The target was acylphosphatase, with the sequence: MSATKSVSVDFEIFGKVQGVFFRKYTQKRALNLGLGGFVMNTSKGTVVGRIEGEQKKVKDMKQWLEKTGSPKSRIDRAVFSEEKPMTQASASGNKEQKVALSKR

The starting binder was a nanobody (VHH), numbered sequentially along its chain: QVQLVESGGGLVQAGDSLTLSCAASGRTSDTSYMGWFRQHPGKEREFVASIRREFSIIYYADSVKGRFTISRDDVKNMVYLQMNSLKPEDTAVYYCAADVGGGYGDDRESYDYWGQGTQVTVSS

Backbone model:
């Protein structure tokens, strides 16, 4: 039995991840995978955010955040929250249009 | 400066539940992770659980996954540890800690501020 499942996951990425276009590449990858959410730099030198969408695509995005990142980045550790189920009723705002991952 | 005060420790029997609380004061907006460590007699402090401010990022030690739940109320500057299905091996002094330096949430060395500890004793 196979069912498409939408999930939300928070993340924090440690390493050389600021000043290397990490947020830009994260946004680009999320767009290509059809994922939403946000990504931002912290004052502590890490990158944090949230990815939302189809569970299989979120898994792909987690692997990219963990193993690849932007070309000049060095990823020392990536941590993720538990995946939280999403429903269409839990989406906010105008639900007909996908909200792409925003950069802060 | 951040000050941390633990409460809720005590003597319970195996299988019981207990909730620890940590009240934070001072410059709490500077914290990223707050969490719990524990120290068994004669051992170094070991990681138990931590939670990031403003995000749902939570770390658990493998030994407590599924039994302990950490939560945080950023308005009240409280962190809670709900401990269920307690075992004698959970007996320890439990310390609240806060990370302002941006280290890993499960790394003892990344934590800058510590409470004085609260004893939890689980009898068999």
């Amino acid at each position: 039995m196979s069912a498409t499942k939408s999930v939300s996951v928070d993340f924090e990425i440690f390493g050389k991840v600021q000043g290397v276009f990490f947020r830009k590449y994260t946004q680009k990858r999320a767009l290509n995978l059809g994922l939403g959410g946000f990504v931002m730099n912290t004052s502590k030198g890490t990158v944090v955010g949230r990815i939302e969408g189809e569970q299989k695509k979120v898994k792909d995005m987690k692997q990219w955040l963990e193993k690849t990142g932007s070309p000049k980045s060095r990823i020392d550790r990536a941590v993720f929250s538990e995946e939280k189920p999403m429903t269409q009723a839990s989406a906010s705002g105008n639900k007909e249009q996908k909200v792409a991952l925003s950069k802060r | 400066q951040v000050q941390l005060v633990e409460s809720g420790g005590g003597l319970v029997q195996a299988g019981d539940s207990l909730t620890l609380s940590c009240a934070a004061s001072g410059r709490t907006s500077d914290t990223s992770y707050m969490g719990w460590f524990r120290q068994h007699p004669g051992k170094e402090r070991e990681f138990v659980a931590s939670i990031r401010r403003e995000f749902s990022i939570i770390y658990y030690a493998d030994s407590v996954k599924g039994r302990f739940t950490i939560s945080r109320d950023d308005v009240k500057n409280m962190v809670y540890l709900q401990m269920n299905s307690l075992k004698p091996e959970d007996t320890a002094v439990y310390y609240c800690a806060a990370d302002v330096g941006g280290g890993y949430g499960d790394d003892r060395e990344s934590y800058d501020y510590w409470g004085q500890g609260t004893q939890v004793t689980v009898s068999s």

The structures and effects on binding described here were computed rather than measured, and are at best reasonable estimates.

## Phenylalanine at position 102

Gly102Phe replaced a glycine in the binder's CDR3 that only grazed the target's Phe14, Lys44 and Thr46. Relative to the reference (the best design so far, initially the starting nanobody), the variant was predicted to bind far worse and was set aside. It could not be placed reliably on the target. The loop may have needed the small size or backbone freedom of glycine.

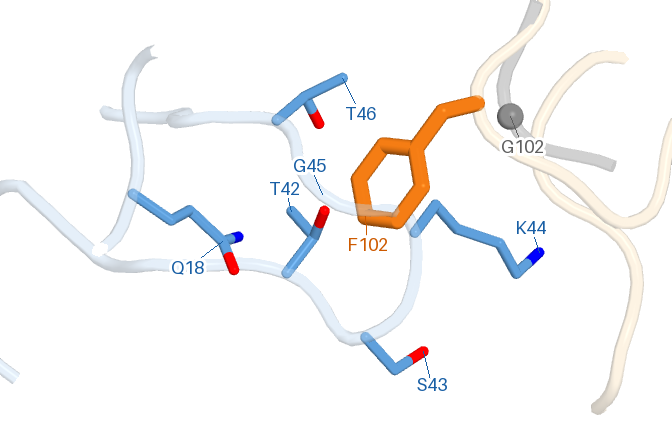
Gly102Phe overlaid on the earlier pose near Thr42, Lys44 and Thr46, with the old side chain gray, the new one orange and target residues blue. These views use one predicted model apiece and draw its polar contacts as dashes; the description keeps to bonds found in a majority of the models.

## Replacements across the three loops

Thr31Ser/Tyr33Lys/Ile57Leu/Tyr104Phe altered all three CDRs. Thr31 had brushed the target's Lys44, Tyr33 had hydrogen-bonded to Glu12, Ile57 had lain against Asp10, Phe11, Glu12 and Val79, and Tyr104 against Phe14 and Arg77. The combination was computed to be highly unfavorable for binding and was dropped. No dependable complex emerged, and the loss could not be assigned to any single replacement.

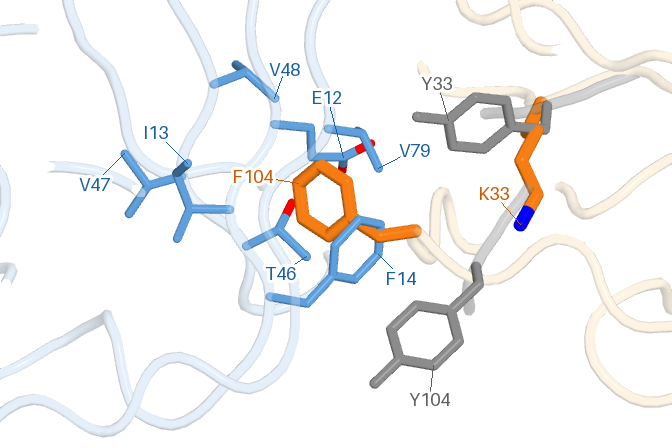
Tyr104Phe and Tyr33Lys overlaid on the earlier pose, with the target's Glu12, Phe14 and Val79.

## CDR2 together with position 104

In Arg52Gln/Ser56Asp/Tyr59Met/Tyr104Gly, the original Arg52 had formed a salt bridge with the target's Glu12, and Ser56 had hydrogen-bonded to Asp10 and Lys84. Tyr59 had rested on Val79, and Tyr104 on Phe14 and Arg77. The prediction flagged a large possible loss of affinity, so the reference stood. The binding mode was unresolved. Removing an ion pair and aromatic surface together was plausibly costly, although the individual effects were inseparable.

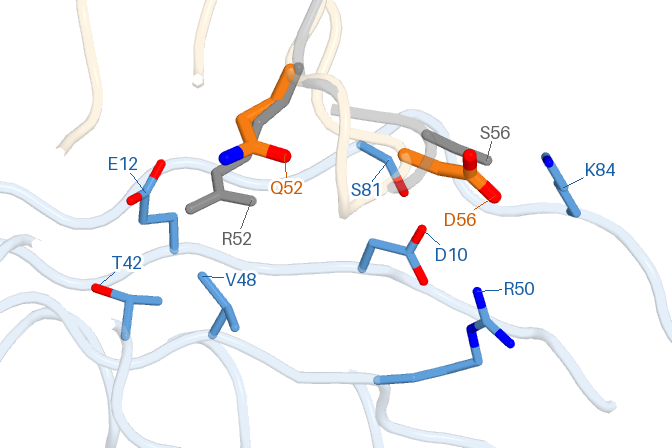
Arg52Gln and Ser56Asp overlaid on the earlier pose, with the target's Asp10, Glu12 and Lys84.

## Aspartate at position 31

Thr31Asp introduced a negative charge in CDR1, where threonine had lightly touched the target's Lys44. Set against the reference, the variant was expected to bind much more weakly and was not kept. Its position on the target was uncertain, and the slight original contact did not explain the loss. A nearby lysine evidently did not guarantee a useful salt bridge.

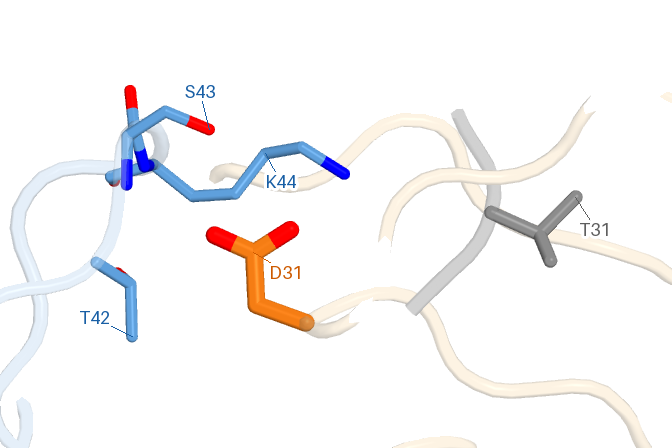
Thr31Asp overlaid on the earlier pose beside the target's Thr42, Ser43 and Lys44.

## Tyrosine at position 102

Gly102Tyr put a phenolic ring on the CDR3 glycine at the fringe of the target's Phe14, Lys44 and Thr46. Compared with the reference, predicted binding was far worse, and glycine stayed. As with phenylalanine, no reliable arrangement was found, suggesting that the added hydroxyl could not offset the cost of a bulky ring.

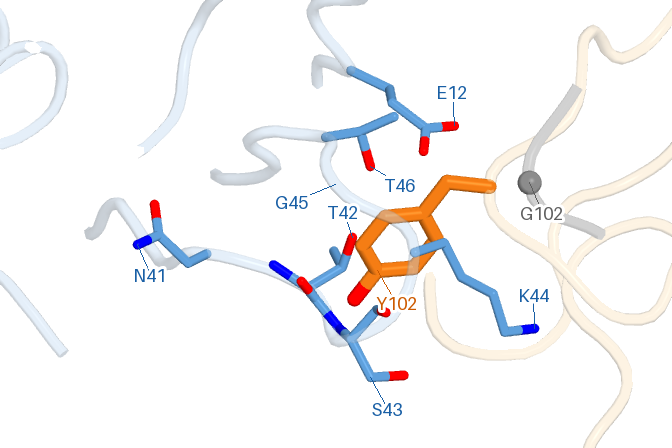
Gly102Tyr overlaid on the earlier pose near the target's Thr42, Lys44 and Thr46.

## Aspartate at position 56

Ser56Asp changed a CDR2 serine that had made a backbone hydrogen bond to the target's Asp10 and a hydrogen bond to Lys84. The replacement was modelled as favorable for binding, and the variant became the reference. Asp56 kept the backbone bond, lay against Lys84 and formed a salt bridge with it. That attraction apparently outweighed repulsion from the nearby Asp10. The same replacement had been part of an earlier losing combination, where its partners presumably masked the benefit.

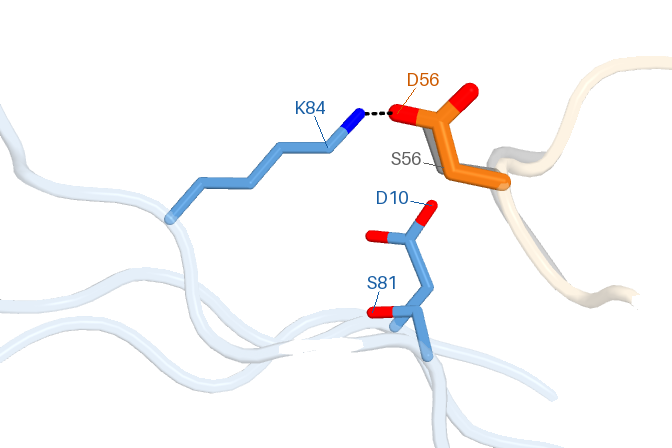
Ser56Asp with the target's Asp10, Ser81 and Lys84.

## Positions 32, 57, 59 and 104

Ser32Asp/Ile57Leu/Tyr59Ser/Tyr104Asp replaced a serine hydrogen-bonded to the target's Lys44, along with the isoleucine covering Asp10 to Glu12 and Val79. It also replaced the tyrosines lying on Val79 and on Phe14 and Arg77. A severe possible drop in affinity was predicted, and the variant was discarded. It had no well-defined bound position. Exchanging both rings for small polar groups may have removed too much packing, but no replacement was isolated.

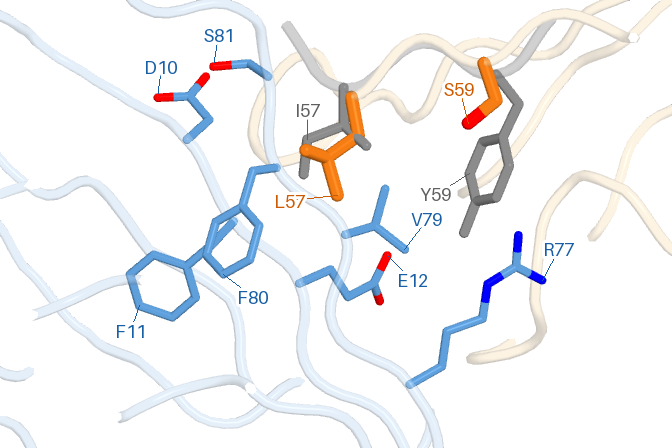
Ile57Leu and Tyr59Ser overlaid on the earlier pose, with the target's Phe11, Glu12 and Val79.

## Glycine at position 106

Asp106Gly removed the CDR3 carboxylate that had paired with the target's Arg77. Between variant and reference, the variant was computed to be much the weaker binder, so aspartate was retained. The complex could not be modelled with confidence. Loss of the salt bridge was the simplest explanation, perhaps compounded by a looser loop.

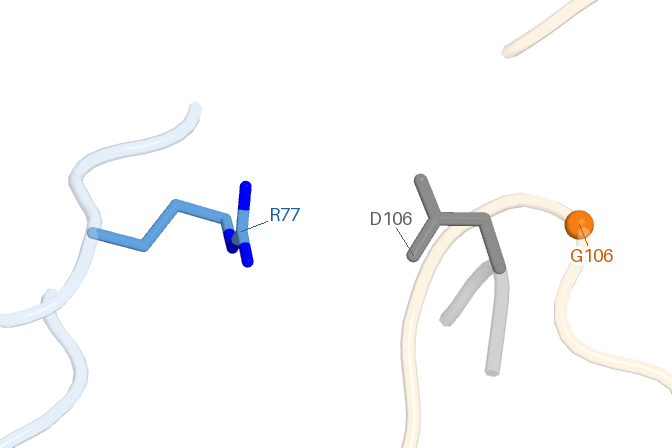
Asp106Gly with the target's Arg77.

## Tyrosine at position 55

Phe55Tyr added a hydroxyl to a CDR2 ring nestled against the target's Asp10, Phe38, Val48 and Gly49. Relative to the reference, the variant was expected to bind far worse and was rejected. No trustworthy placement resulted. The largely nonpolar patch probably offered too little room for the hydroxyl, or no partner to compensate for stripping away its water.

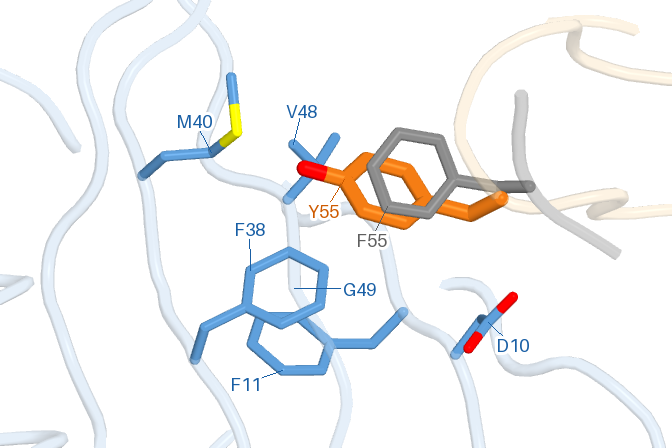
Phe55Tyr overlaid on the earlier pose among the target's Asp10, Phe38, Val48 and Gly49.

## Arginine at position 59

Tyr59Arg exchanged the CDR2 ring resting on the target's Val79 for a long cationic side chain. The replacement was predicted to be roughly neutral for binding and was not adopted. Arg59 still lay on Val79 but approached the like-charged Arg77. The binder's Phe55 left Asp10, Phe38 and Gly49 and met Met40, while its Asp56 and Lys65 gained salt bridges to the target's Arg50 and Glu82, respectively. Gains and losses seemed to cancel.

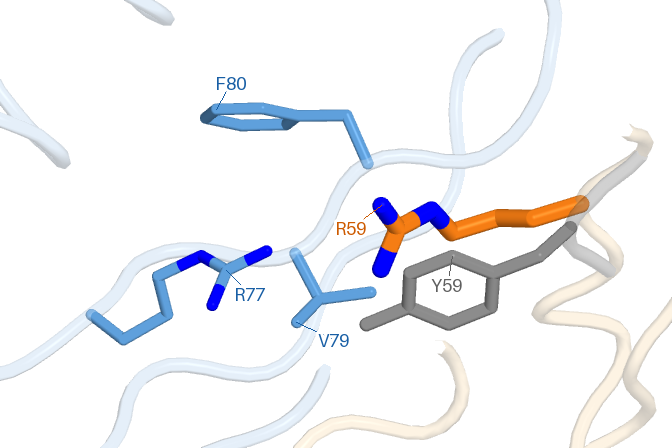
Tyr59Arg with the target's Arg77, Val79 and Phe80, the earlier binder overlaid on the new pose.

## Methionine at position 104

Tyr104Met substituted a flexible chain for the CDR3 ring that lay against the target's Phe14 and Arg77. The calculation flagged a large possible affinity loss, and tyrosine stayed. The variant's binding mode was indeterminate. A flat ring can pack with both phenyl and guanidinium groups, which methionine presumably did less well. The tyrosine hydroxyl may also have mattered, since phenylalanine was tried only in a losing combination.

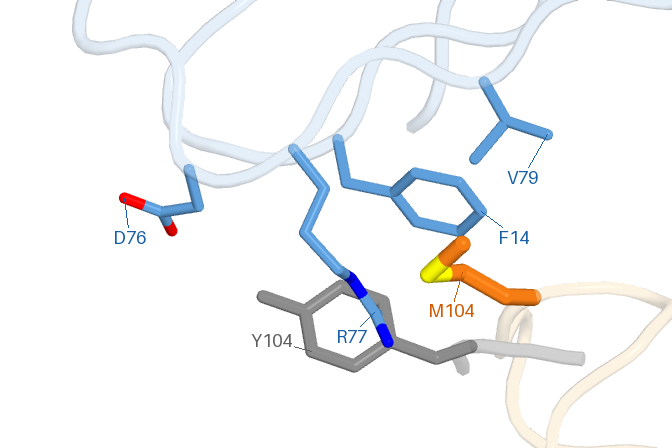
Tyr104Met with the target's Phe14, Asp76, Arg77 and Val79.

## Tyrosine at 102 alongside Asp56

Gly102Tyr was next made in the reference carrying Asp56, where the glycine still skimmed the target's Phe14, Lys44 and Thr46. Of the two designs, the variant was predicted to bind more weakly, and it was not kept. This time a complex was resolved, with Tyr102 against Phe14 and Thr46 and hydrogen-bonded to the backbone of Gly15. These added contacts apparently failed to repay the cost of accommodating a ring in the loop.

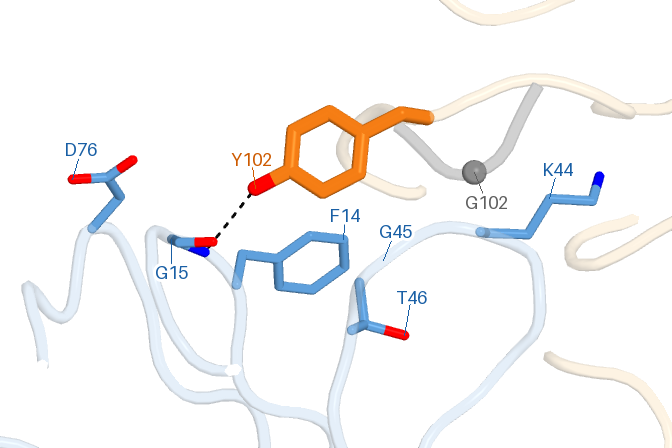
Gly102Tyr with the target's Phe14, Gly15, Lys44 and Thr46.

## Aspartate at position 101

Gly101Asp placed a carboxylate on the neighboring CDR3 glycine, which had marginal contact with the target's Lys44. Relative to the reference, modelled binding was worse, so glycine remained. Asp101 made no salt bridge and still only brushed the lysine, while the binder's Asp30 lost its backbone hydrogen bond to that residue. The replacement may have constrained the loop without providing any compensating attraction.

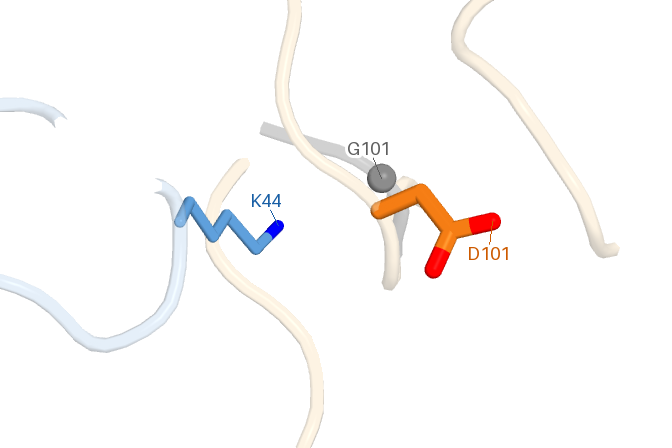
Gly101Asp with the target's Lys44.

## Threonine at position 100

Val100Thr exchanged a methyl group for a hydroxyl in a CDR3 residue that had made a backbone hydrogen bond to the target's Lys44. The replacement was computed to favor binding and joined Asp56 in the reference. Thr100 kept the same bond and added no contact, so the interface did not explain the gain. A polar group of similar shape may simply have suited the surroundings better.

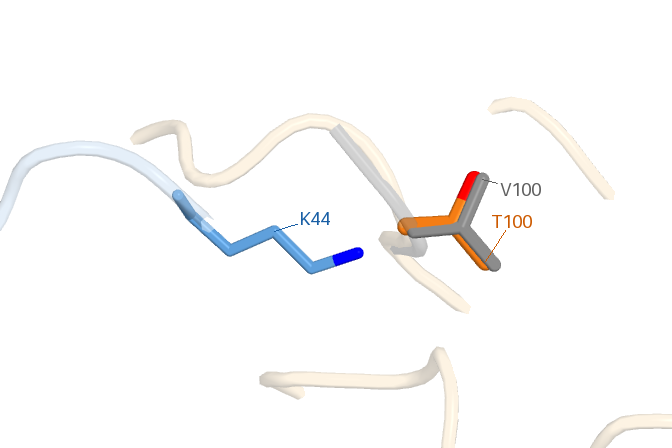
Val100Thr with the target's Lys44.

## Glycine at 106 alongside Thr100

Asp106Gly was repeated in the reference carrying Thr100, where the aspartate still formed its salt bridge with the target's Arg77. The prediction signalled a large possible loss of affinity, and the reference was unchanged. Gly106 had no persistent contact with the target. The agreement between the two backgrounds supported an important role for this ion pair.

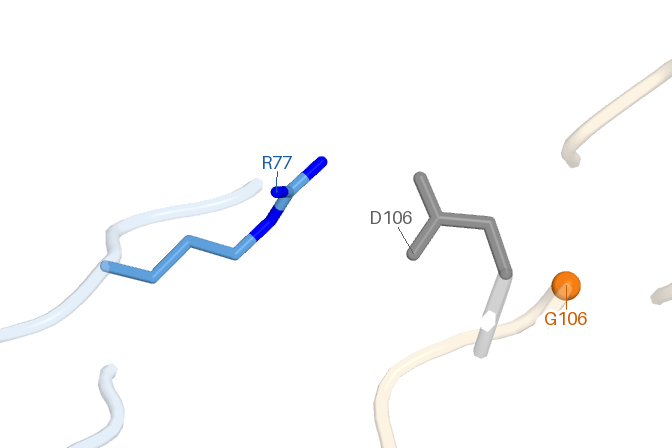
Asp106Gly in the Thr100 background, with the target's Arg77.

## Serine at position 109

Glu109Ser removed a charge from a CDR3 position that had no lasting contact with the target. Variant and reference were expected to bind about equally, and the reference was retained. Ser109 likewise stayed clear of the target. The backbone hydrogen bond from the binder's Asp30 to the target's Lys44 disappeared, suggesting that it contributed little and was unlikely alone to explain the Gly101Asp result.

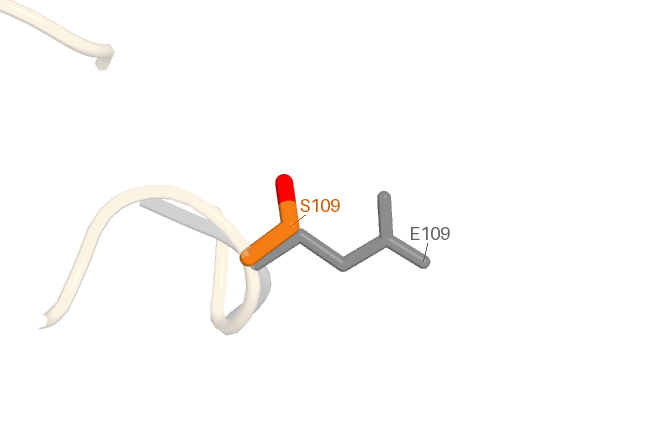
Glu109Ser, with no target residue near enough to be drawn.

## Arginine at position 33

Tyr33Arg replaced the CDR1 tyrosine that had hydrogen-bonded to the target's Glu12. Compared with the reference, the variant was predicted to bind far worse and was abandoned. It could not be positioned reliably. Although arginine could in principle pair with glutamate, the binder's Arg52 already did so. Another cation may have been repelled, or the ring may have been needed for shape; either would also fit the losing combination containing Lys33.

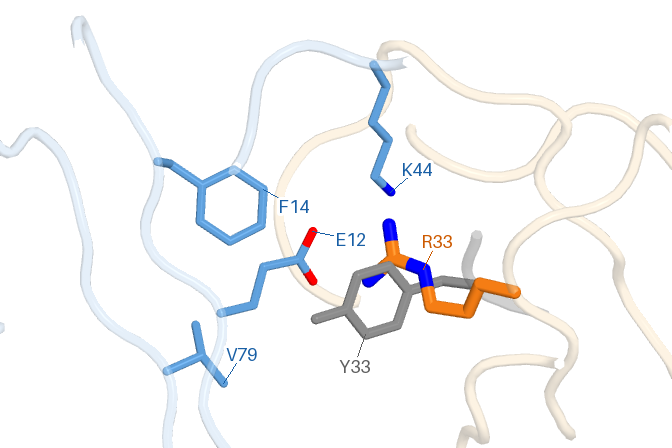
Tyr33Arg overlaid near the target's Glu12, Phe14, Lys44 and Val79.

## Positions 29, 31, 109 and 110

Ser29Phe/Thr31Ile/Glu109Ser/Ser110Ala changed residues in CDR1 and CDR3, none of which steadily touched the target in the reference. The set was modelled as favorable for binding and became the new reference. The new residues made no stable target contacts either, so any benefit was presumably indirect, perhaps through loop conformation. Glu109Ser alone had been neutral, but the contributions within the set could not be separated.

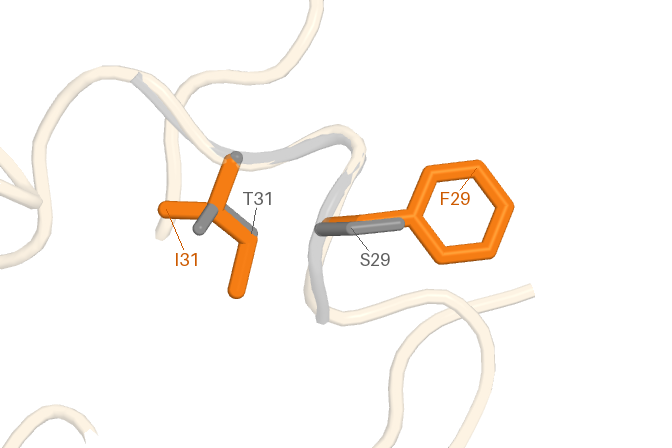
Thr31Ile and Ser29Phe, with no target residue near enough to be drawn.

## Leucine at position 99

Asp99Leu made a CDR3 residue nonpolar where the aspartate had no sustained contact with the target. The prediction flagged little or no change in affinity, and the replacement was not carried forward. Leu99 also remained out of contact. The binder's Asp30 again lost its backbone hydrogen bond to the target's Lys44, with no evident penalty.

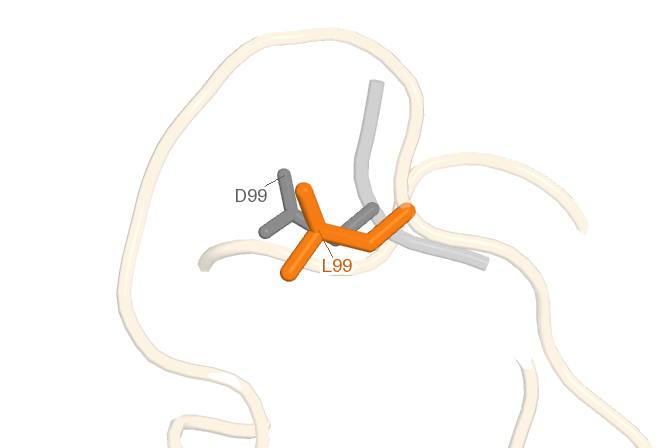
Asp99Leu, with no target residue near enough to be drawn.

## The resulting design and the target's preferences

The best design carried Ser29Phe/Thr31Ile/Ser56Asp/Val100Thr/Glu109Ser/Ser110Ala. It was predicted to bind far better than the starting nanobody, through a confidently modelled interface.

Its sequence was: QVQLVESGGGLVQAGDSLTLSCAASGRTFDISYMGWFRQHPGKEREFVASIRREFDIIYYADSVKGRFTISRDDVKNMVYLQMNSLKPEDTAVYYCAADTGGGYGDDRSAYDYWGQGTQVTVSS

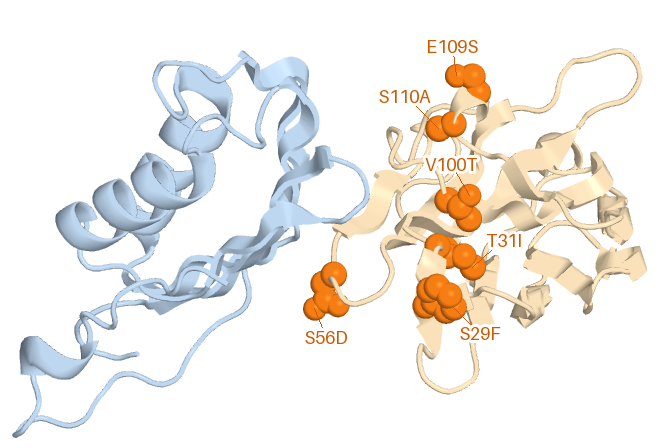
The whole final complex, with the target pale blue, the binder pale orange and side chains differing from the start as orange spheres.

The predictions favored a binder that covered the target's strands with well-fitted rings and nonpolar side chains. Phenylalanine at binder position 55 suited the patch around the target's Phe38 and Val48, and tyrosine at 104 suited Phe14 and Arg77. Ile57 covered Asp10 to Glu12 and Val79, although it was never varied alone. Position 59, over Val79, accepted either tyrosine or arginine.

Around this packing, the predictions favored specific polar partners: aspartate at binder position 56 for the target's Lys84, aspartate at 106 for Arg77, and tyrosine at 33 for Glu12. Arg52 also paired with Glu12 but was not tested in isolation. Beside the target's Lys44, the preference was for threonine at 100 and glycine at 101 and 102.

The predictions argued against a hydroxyl on the ring at 55, aromatic bulk at 102, arginine at 33, and loss of the tyrosine at 104 or the carboxylate at 106. They also disfavored aspartate at 31 or 101, despite the nearby lysine. Positions off the interface, such as 99 and 109, were more tolerant, and the one added charge that improved predicted binding on its own went where a hydrogen bond already reached an oppositely charged partner.